# Fitting a helical minibinder to a strand-rich surface

How do you cover a surface where greasy side chains, polar groups and exposed backbone lie side by side? Burying the first is usually rewarding, but the others need partners to replace the water they lose. That is the problem facing a 91-residue minibinder against 2-C-methyl-D-erythritol 2,4-cyclodiphosphate synthase from Aromatoleum aromaticum.

All structures and binding outcomes here are computed predictions, not assay measurements.

Target: MKAPFRIGQGFDVHALVPGRALIVGGVHIPFERGLLGHSDADVLLHALTDALLGAAGLGDIGRLFPDTDAAHAGADSRVLLREAFAAVRAAGFGVVNVDATVICRAPRILPHAPAMVANIAADLGIDAAAVNIKGKTTEKLGFTGRGEGIAAQVVALLMRHGDET

Starting binder: SHQYNEAEVIEKLQEQVNQLVARANYLLEVYMLDLEGAKKPLVITVKFLEYEQMVFAKFESEGNFDDADLQVVKDKKQEYIAEMEEVAENS

Predicted structure:
Amino acid sequence: MKAPFRIGQGFDVHALVPGRALIVGGVHIPFERGLLGHSDADVLLHALTDALLGAAGLGDIGRLFPDTDAAHAGADSRVLLREAFAAVRAAGFGVVNVDATVICRAPRILPHAPAMVANIAADLGIDAAAVNIKGKTTEKLGFTGRGEGIAAQVVALLMRHGDET
Amino acid sequence: SHQYNEAEVIEKLQEQVNQLVARANYLLEVYMLDLEGAKKPLVITVKFLEYEQMVFAKFESEGNFDDADLQVVKDKKQEYIAEMEEVAENS
């Protein structure tokens, strides 16, 4: 007999640098800097992807989408999320809810959260009410509080598919 | 005393998160919690992650993290685990 629920978490951090677009939660946010990384460096979607894969026992984003694979250079992190979720579904899980924190001094993340929620809810096939995104700053502390980068932490609750209607 | 660099601090903090999440999943399996019950360990996990965010920010500001600092985090993890065990038993 297998437990009906599992918890996963993911954490990711990227430096803010000139000359890159700022993409968080699949949303382009106007800003003079963007996140540095191999893909579009969407820190929120990477942390979410890790949370889902971890909960399903499928490893992490780096194992599934290695940086050494040129097919993923500059990749849209929503595509990576959908591929990871397809693997999670194949393993027999759906997503119950997502609780995410974006740690960012500037720009403000929360005005953009509704669009991020819509993107994530659509990609996971869940209600927008099941996706929560919080913004936090660690004022004067850490590289996020100094505006040098953005971090994201995600916790996800998965449910093993059993048909009940 | 031994001072951890940034990469080592991240690694040590993630080890504690992994242990807490593993315990949460163990409790979900042992008690076969329903949806309402399963959300309680989830909330506790989020709270521990928020605690670790502040620990890392302090390290980044002060530049010091040693085994005594790590032990404080381990003790805090055990407090959250005890809370999870209580809510799982009472669900």

Each mutant is built from and compared with the reference, the best design so far.

## V17->M

Binder V17, on helix 1, rests against target Q9. Is methionine a favourable swap?

Prediction: No, strongly unfavourable. No reliable pose emerges to explain why, and the starting design remains the reference.

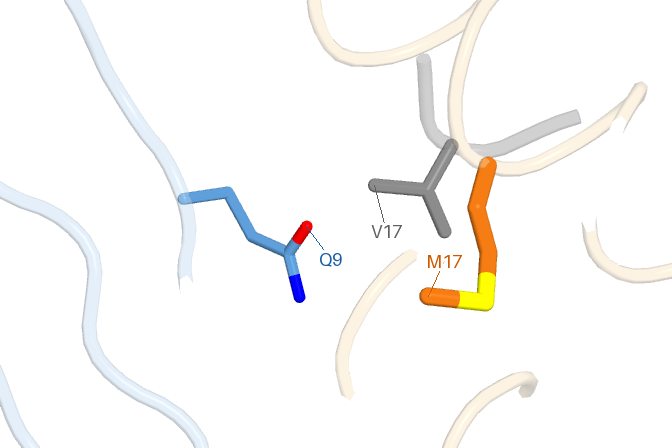
V17->M beside target Q9, with the old side chain gray, the new one orange and target residues blue. In every panel, a dashed line is a polar contact in that particular model; the text goes by what most predictions agree on, which may be fewer bonds.

## N25->H

Binder N25, on helix 1, touches target R6 and hydrogen-bonds to the I7 backbone. Would histidine strengthen binding?

Prediction: No, it would weaken sharply, leaving the pose uncertain. A ring probably cannot reproduce the small amide's hydrogen-bond geometry.

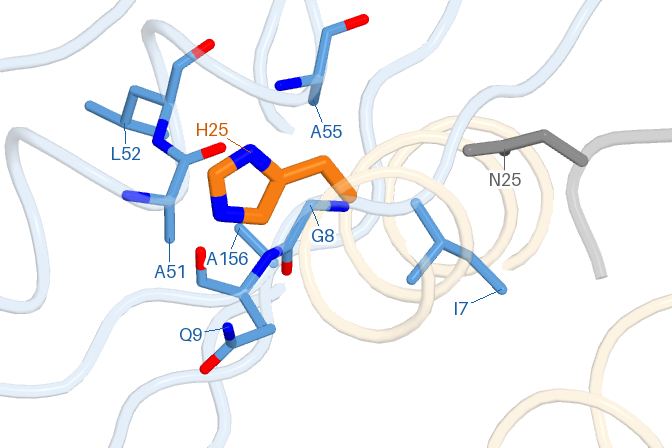
N25->H overlaid on the reference pose, near target I7, G8 and Q9.

## L49->A + Q53->H

On helix 2, binder L49 contacts target Q153 and V155, while Q53 touches target I103 and hydrogen-bonds to Q153. Would this pair mature affinity?

Prediction: No, it erodes affinity severely. With two swaps and no dependable pose, neither can be singled out.

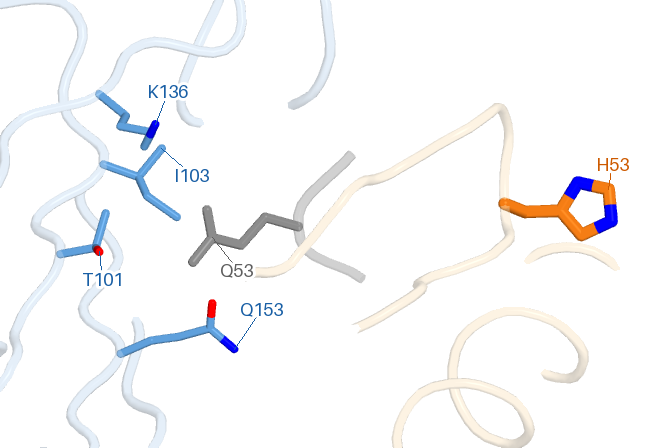
Q53->H overlaid on the reference pose, among target T101, I103, K136 and Q153.

## L35->V

Binder L35, early in helix 2, leans on target F5. Does valine reduce the binder's hold?

Prediction: Yes, greatly, and no trustworthy pose remains. Valine branches close to the backbone, which may suit this helical position poorly.

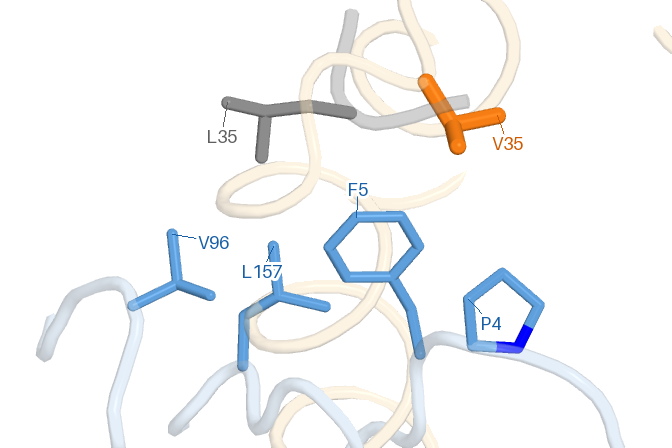
L35->V overlaid on the reference pose, near target F5 and L157.

## F56->L + E60->N

Late in helix 2, binder F56 touches target F143, while E60 meets target G142 and F143 and forms a salt bridge with R146. Does this mutant bind worse than the reference?

Prediction: Yes, far worse. Its placement is too uncertain for contacts to reveal the cause.

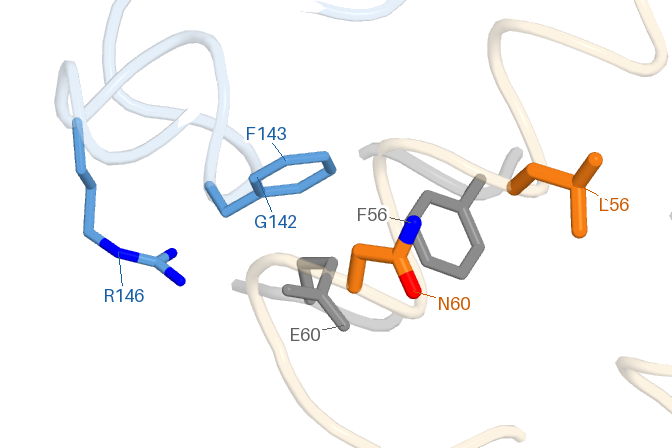
F56->L + E60->N overlaid on the reference pose, beside target G142, F143 and R146.

## N25->W

Binder N25 lies against target R6 and I7, bonding to the latter's backbone. Is tryptophan favourable here?

Prediction: No, highly unfavourable, with no convincing pose. As with histidine, an aromatic ring seems a poor substitute for a compact amide.

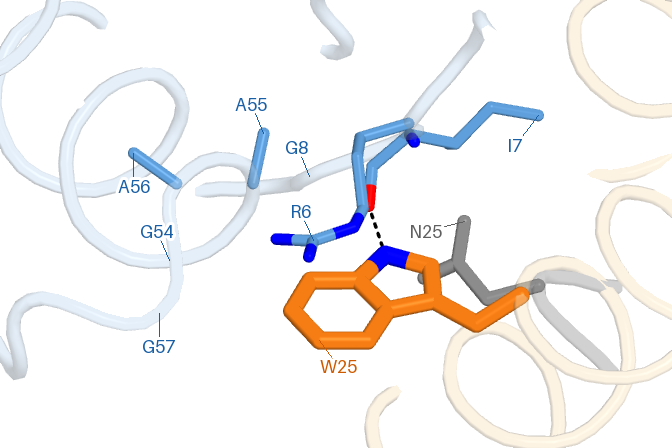
N25->W near target R6, I7 and G8.

## L49->M

Binder L49 sits against target strand residues Q153 and V155. Would methionine make binding stronger?

Prediction: Yes, stronger, and this mutant becomes the reference. M49 keeps target Q153 and trades V155 for Q9. Binder L28 gains target F5, while binder Q53 gains target F11 but loses its hydrogen bond to Q153. A flexible, unbranched chain may let the helices settle better.

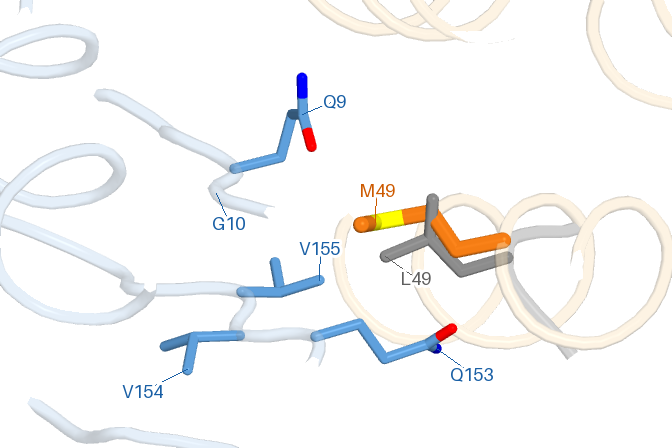
L49->M among target Q9, Q153 and V155.

## L28->H

Binder L28, on helix 1, covers target F5, R6 and I7. Would histidine count as affinity-maturing?

Prediction: No, affinity drops steeply and the pose becomes unreliable. A polar ring probably fits badly against this largely greasy patch.

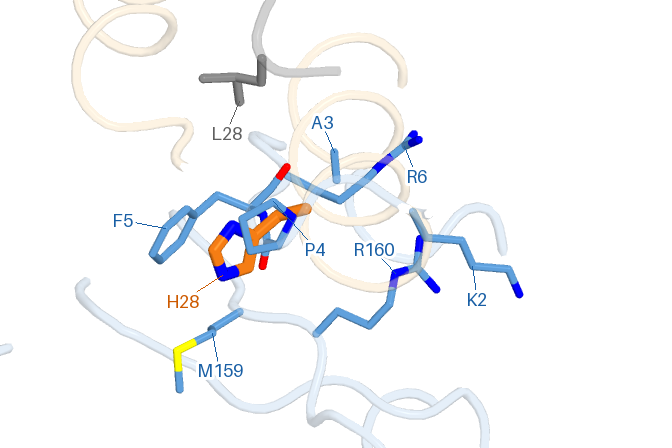
L28->H overlaid on the reference pose, near target P4, F5 and R6.

## S61->E

Binder S61, late in helix 2, touches target L141. Does glutamate loosen the hold?

Prediction: No, the hold is about the same, so S61 stays. E61 keeps that contact and adds a salt bridge to target R146, while binder A38 gains target L157. The cost of partly dehydrating the charges may offset their attraction.

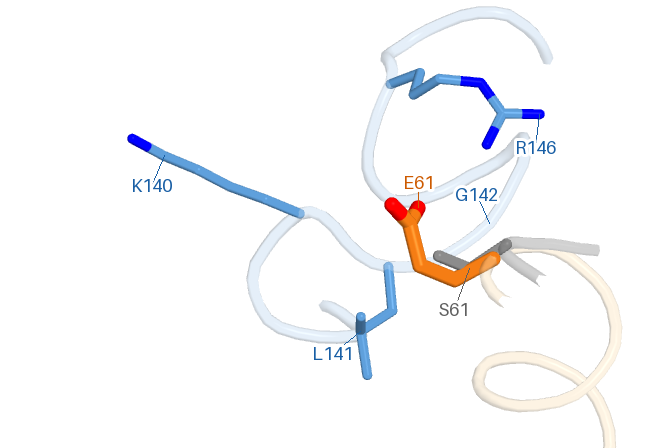
S61->E beside target L141 and R146.

## L42->F

Binder L42, on helix 2, meets target V155 and L157. Is the phenylalanine mutant a worse binder?

Prediction: No, it is better and becomes the reference. F42 keeps both partners and adds target D99 and A156, although binder F56 loses target F143. The broader ring likely covers the strands more fully.

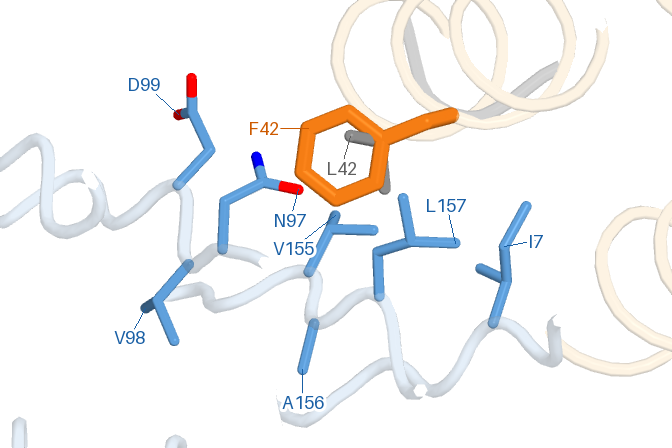
L42->F among target D99, V155, A156 and L157.

## E50->L

Binder E50, on helix 2, forms a salt bridge with target K136. Is leucine a favourable replacement?

Prediction: It is neutral, and E50 stays. L50 touches target T101, and binder F56 regains target F143. New packing may balance the lost charge pair.

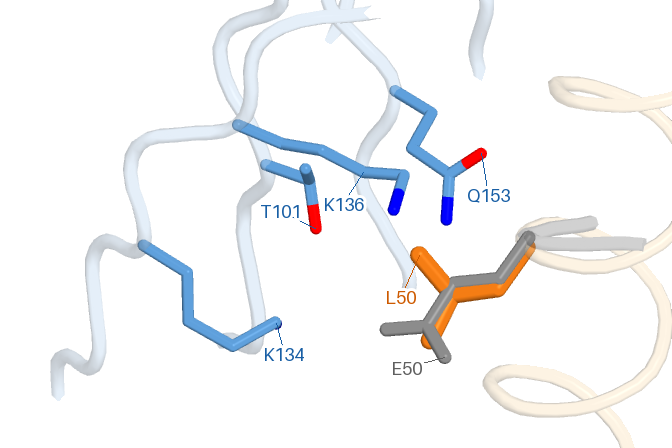
E50->L near target T101, K134 and K136.

## V17->M + P41->L

Binder V17 contacts target Q9, while P41, on helix 2, only grazes target I7. Would these swaps together strengthen binding?

Prediction: Yes, and both enter the reference. Their own contacts look unchanged. Binder E6 now meets target G142 and F143, hydrogen-bonding to the latter's backbone, while binder F42, M49 and Q53 lose target D99, Q9 and I103, respectively.

Removing proline may relax the helix, but that swap is never tested alone. Since V17->M fares badly in the starting design, its effect apparently depends on the surrounding sequence.

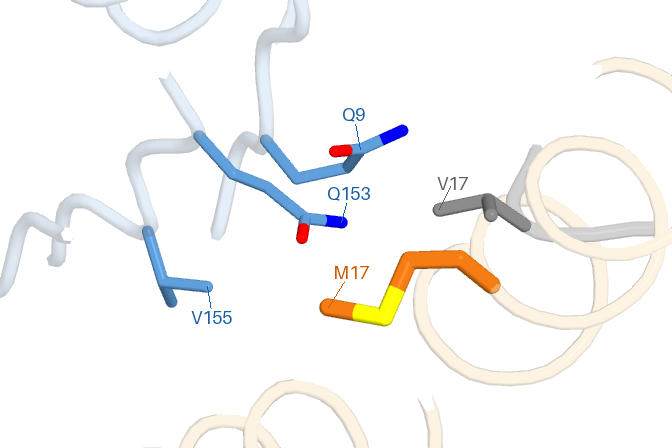
V17->M near target Q9, Q153 and V155.

## F56->T + E60->F

Binder F56 now just brushes target T144. Binder E60 lies against target L141 and G142, with a hydrogen bond to T144 and a backbone-to-backbone one to L141. Does this pair mature affinity?

Prediction: No, affinity stays flat and the reference stands. T56 has no steady partner, while F60 spreads over target T138 and L141 through F143. Binder E6 exchanges target F143 for a salt bridge with R146. These gains may compensate for the lost hydrogen bonds.

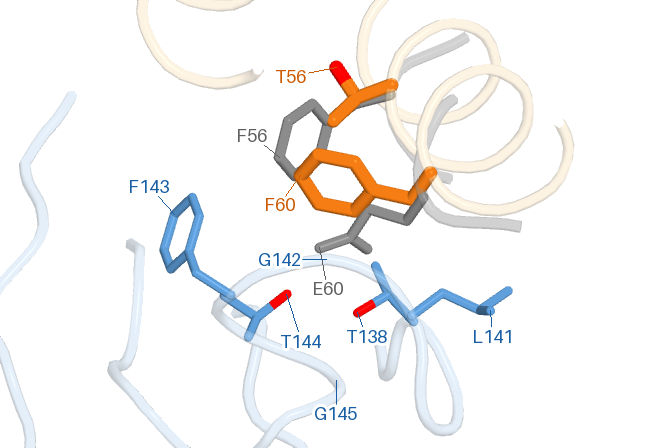
F56->T + E60->F beside target T138 and L141 through G145.

## K39->L + E60->L

Binder K39, on helix 2, skims target V96, N97 and L157, while E60 hydrogen-bonds to target L141 and T144. Do two leucines reduce the hold?

Prediction: No, it is essentially unaffected, and neither is kept. L39 contacts target L157, L60 contacts target T138, and binder E6 loses its hydrogen bond to target F143. Greasy contacts seem to replace polar ones about evenly.

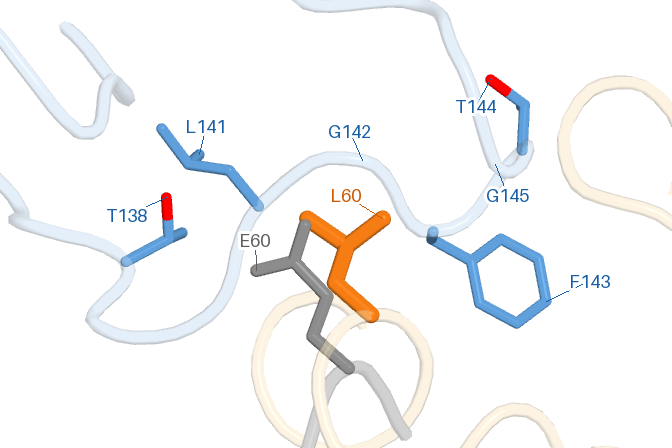
E60->L near target T138, L141 and T144.

## A24->E

Binder A24, on helix 1, hardly reaches target I7. Does the glutamate mutant bind worse?

Prediction: No, it is roughly equivalent, so A24 stays. Binder E24 and F42 both engage target I7, but binder L28 loses that residue and binder V46 loses target V155. Packing appears simply to be redistributed.

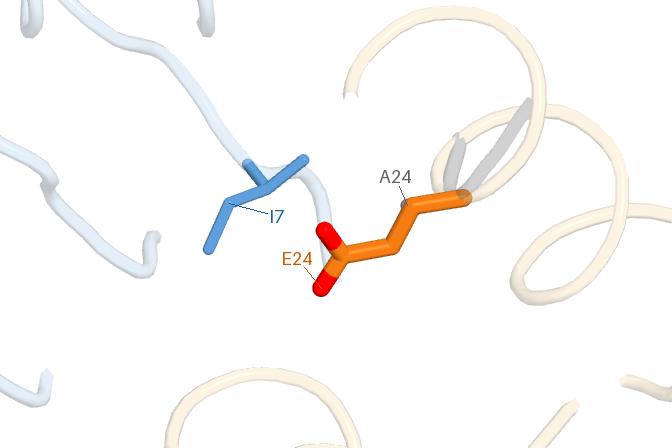
A24->E beside target I7.

## L35->E + M49->A

Binder L35 touches target F5, and M49 touches target Q153 and V155. Is this pair favourable for binding?

Prediction: It is neutral, and the reference is unchanged. E35 still reaches target F5, perhaps because its stem, unlike valine's, is unbranched near the backbone. A49 makes only glancing contact. Binder E60 gains a hydrogen bond to the target T144 backbone but stops packing against L141, and binder A38 loses target L157. The contacts do not explain why losing methionine is tolerated.

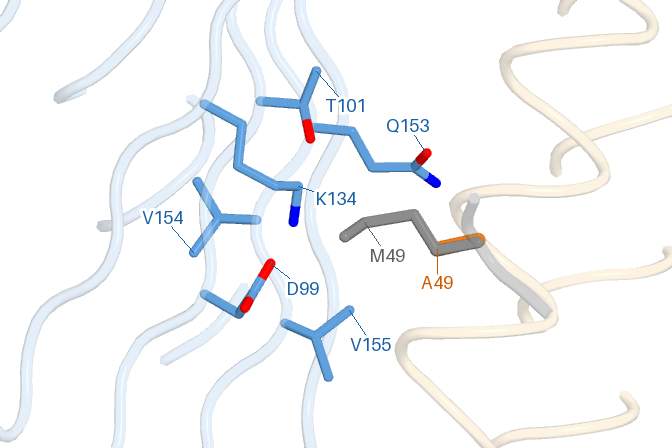
M49->A near target T101, Q153 and V155.

## What the target asks of a binder

The best design carries V17->M + P41->L + L42->F + L49->M and is predicted to bind far better than the start.

Final binder: SHQYNEAEVIEKLQEQMNQLVARANYLLEVYMLDLEGAKKLFVITVKFMEYEQMVFAKFESEGNFDDADLQVVKDKKQEYIAEMEEVAENS

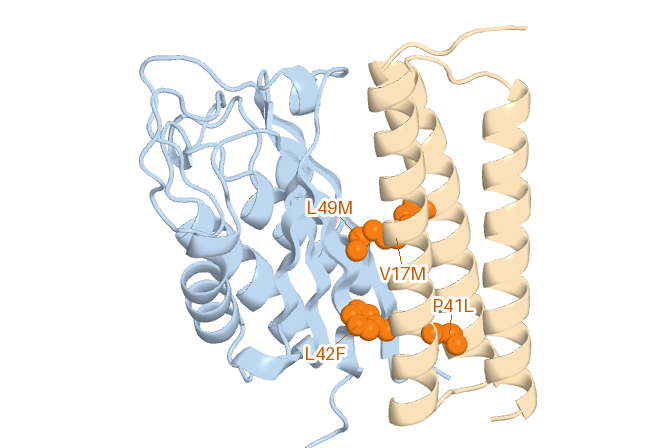
The final complex, with the target pale blue, the binder pale orange and side chains that differ from the start as orange spheres.

On binder helix 1, the predictions favor a small amide at 25 to bond with the target I7 backbone, and leucine at 28 to cover target F5 through I7. Avoid histidine at either position and tryptophan at 25. In the final model, binder Q14 and N18 also supply hydrogen bonds to target Q9.

On helix 2, they favor phenylalanine at 42 over target V155 through L157, and flexible methionine at 49 beside target Q153. Binder L41 and M17 are supported only as a pair. Valine at 35 is best avoided, though glutamate there is tolerated alongside alanine at 49 in the best design.

Near the target's L141 loop, binder position 60 accepts acidic or greasy side chains in the later combinations, although F56->L + E60->N is strongly disfavored in the starting design. Adding a salt bridge at 61 or trading one for leucine at 50 changes little. Overall, the predictions favor satisfying the target's exposed backbone and fitting hydrophobic side chains closely against its strands.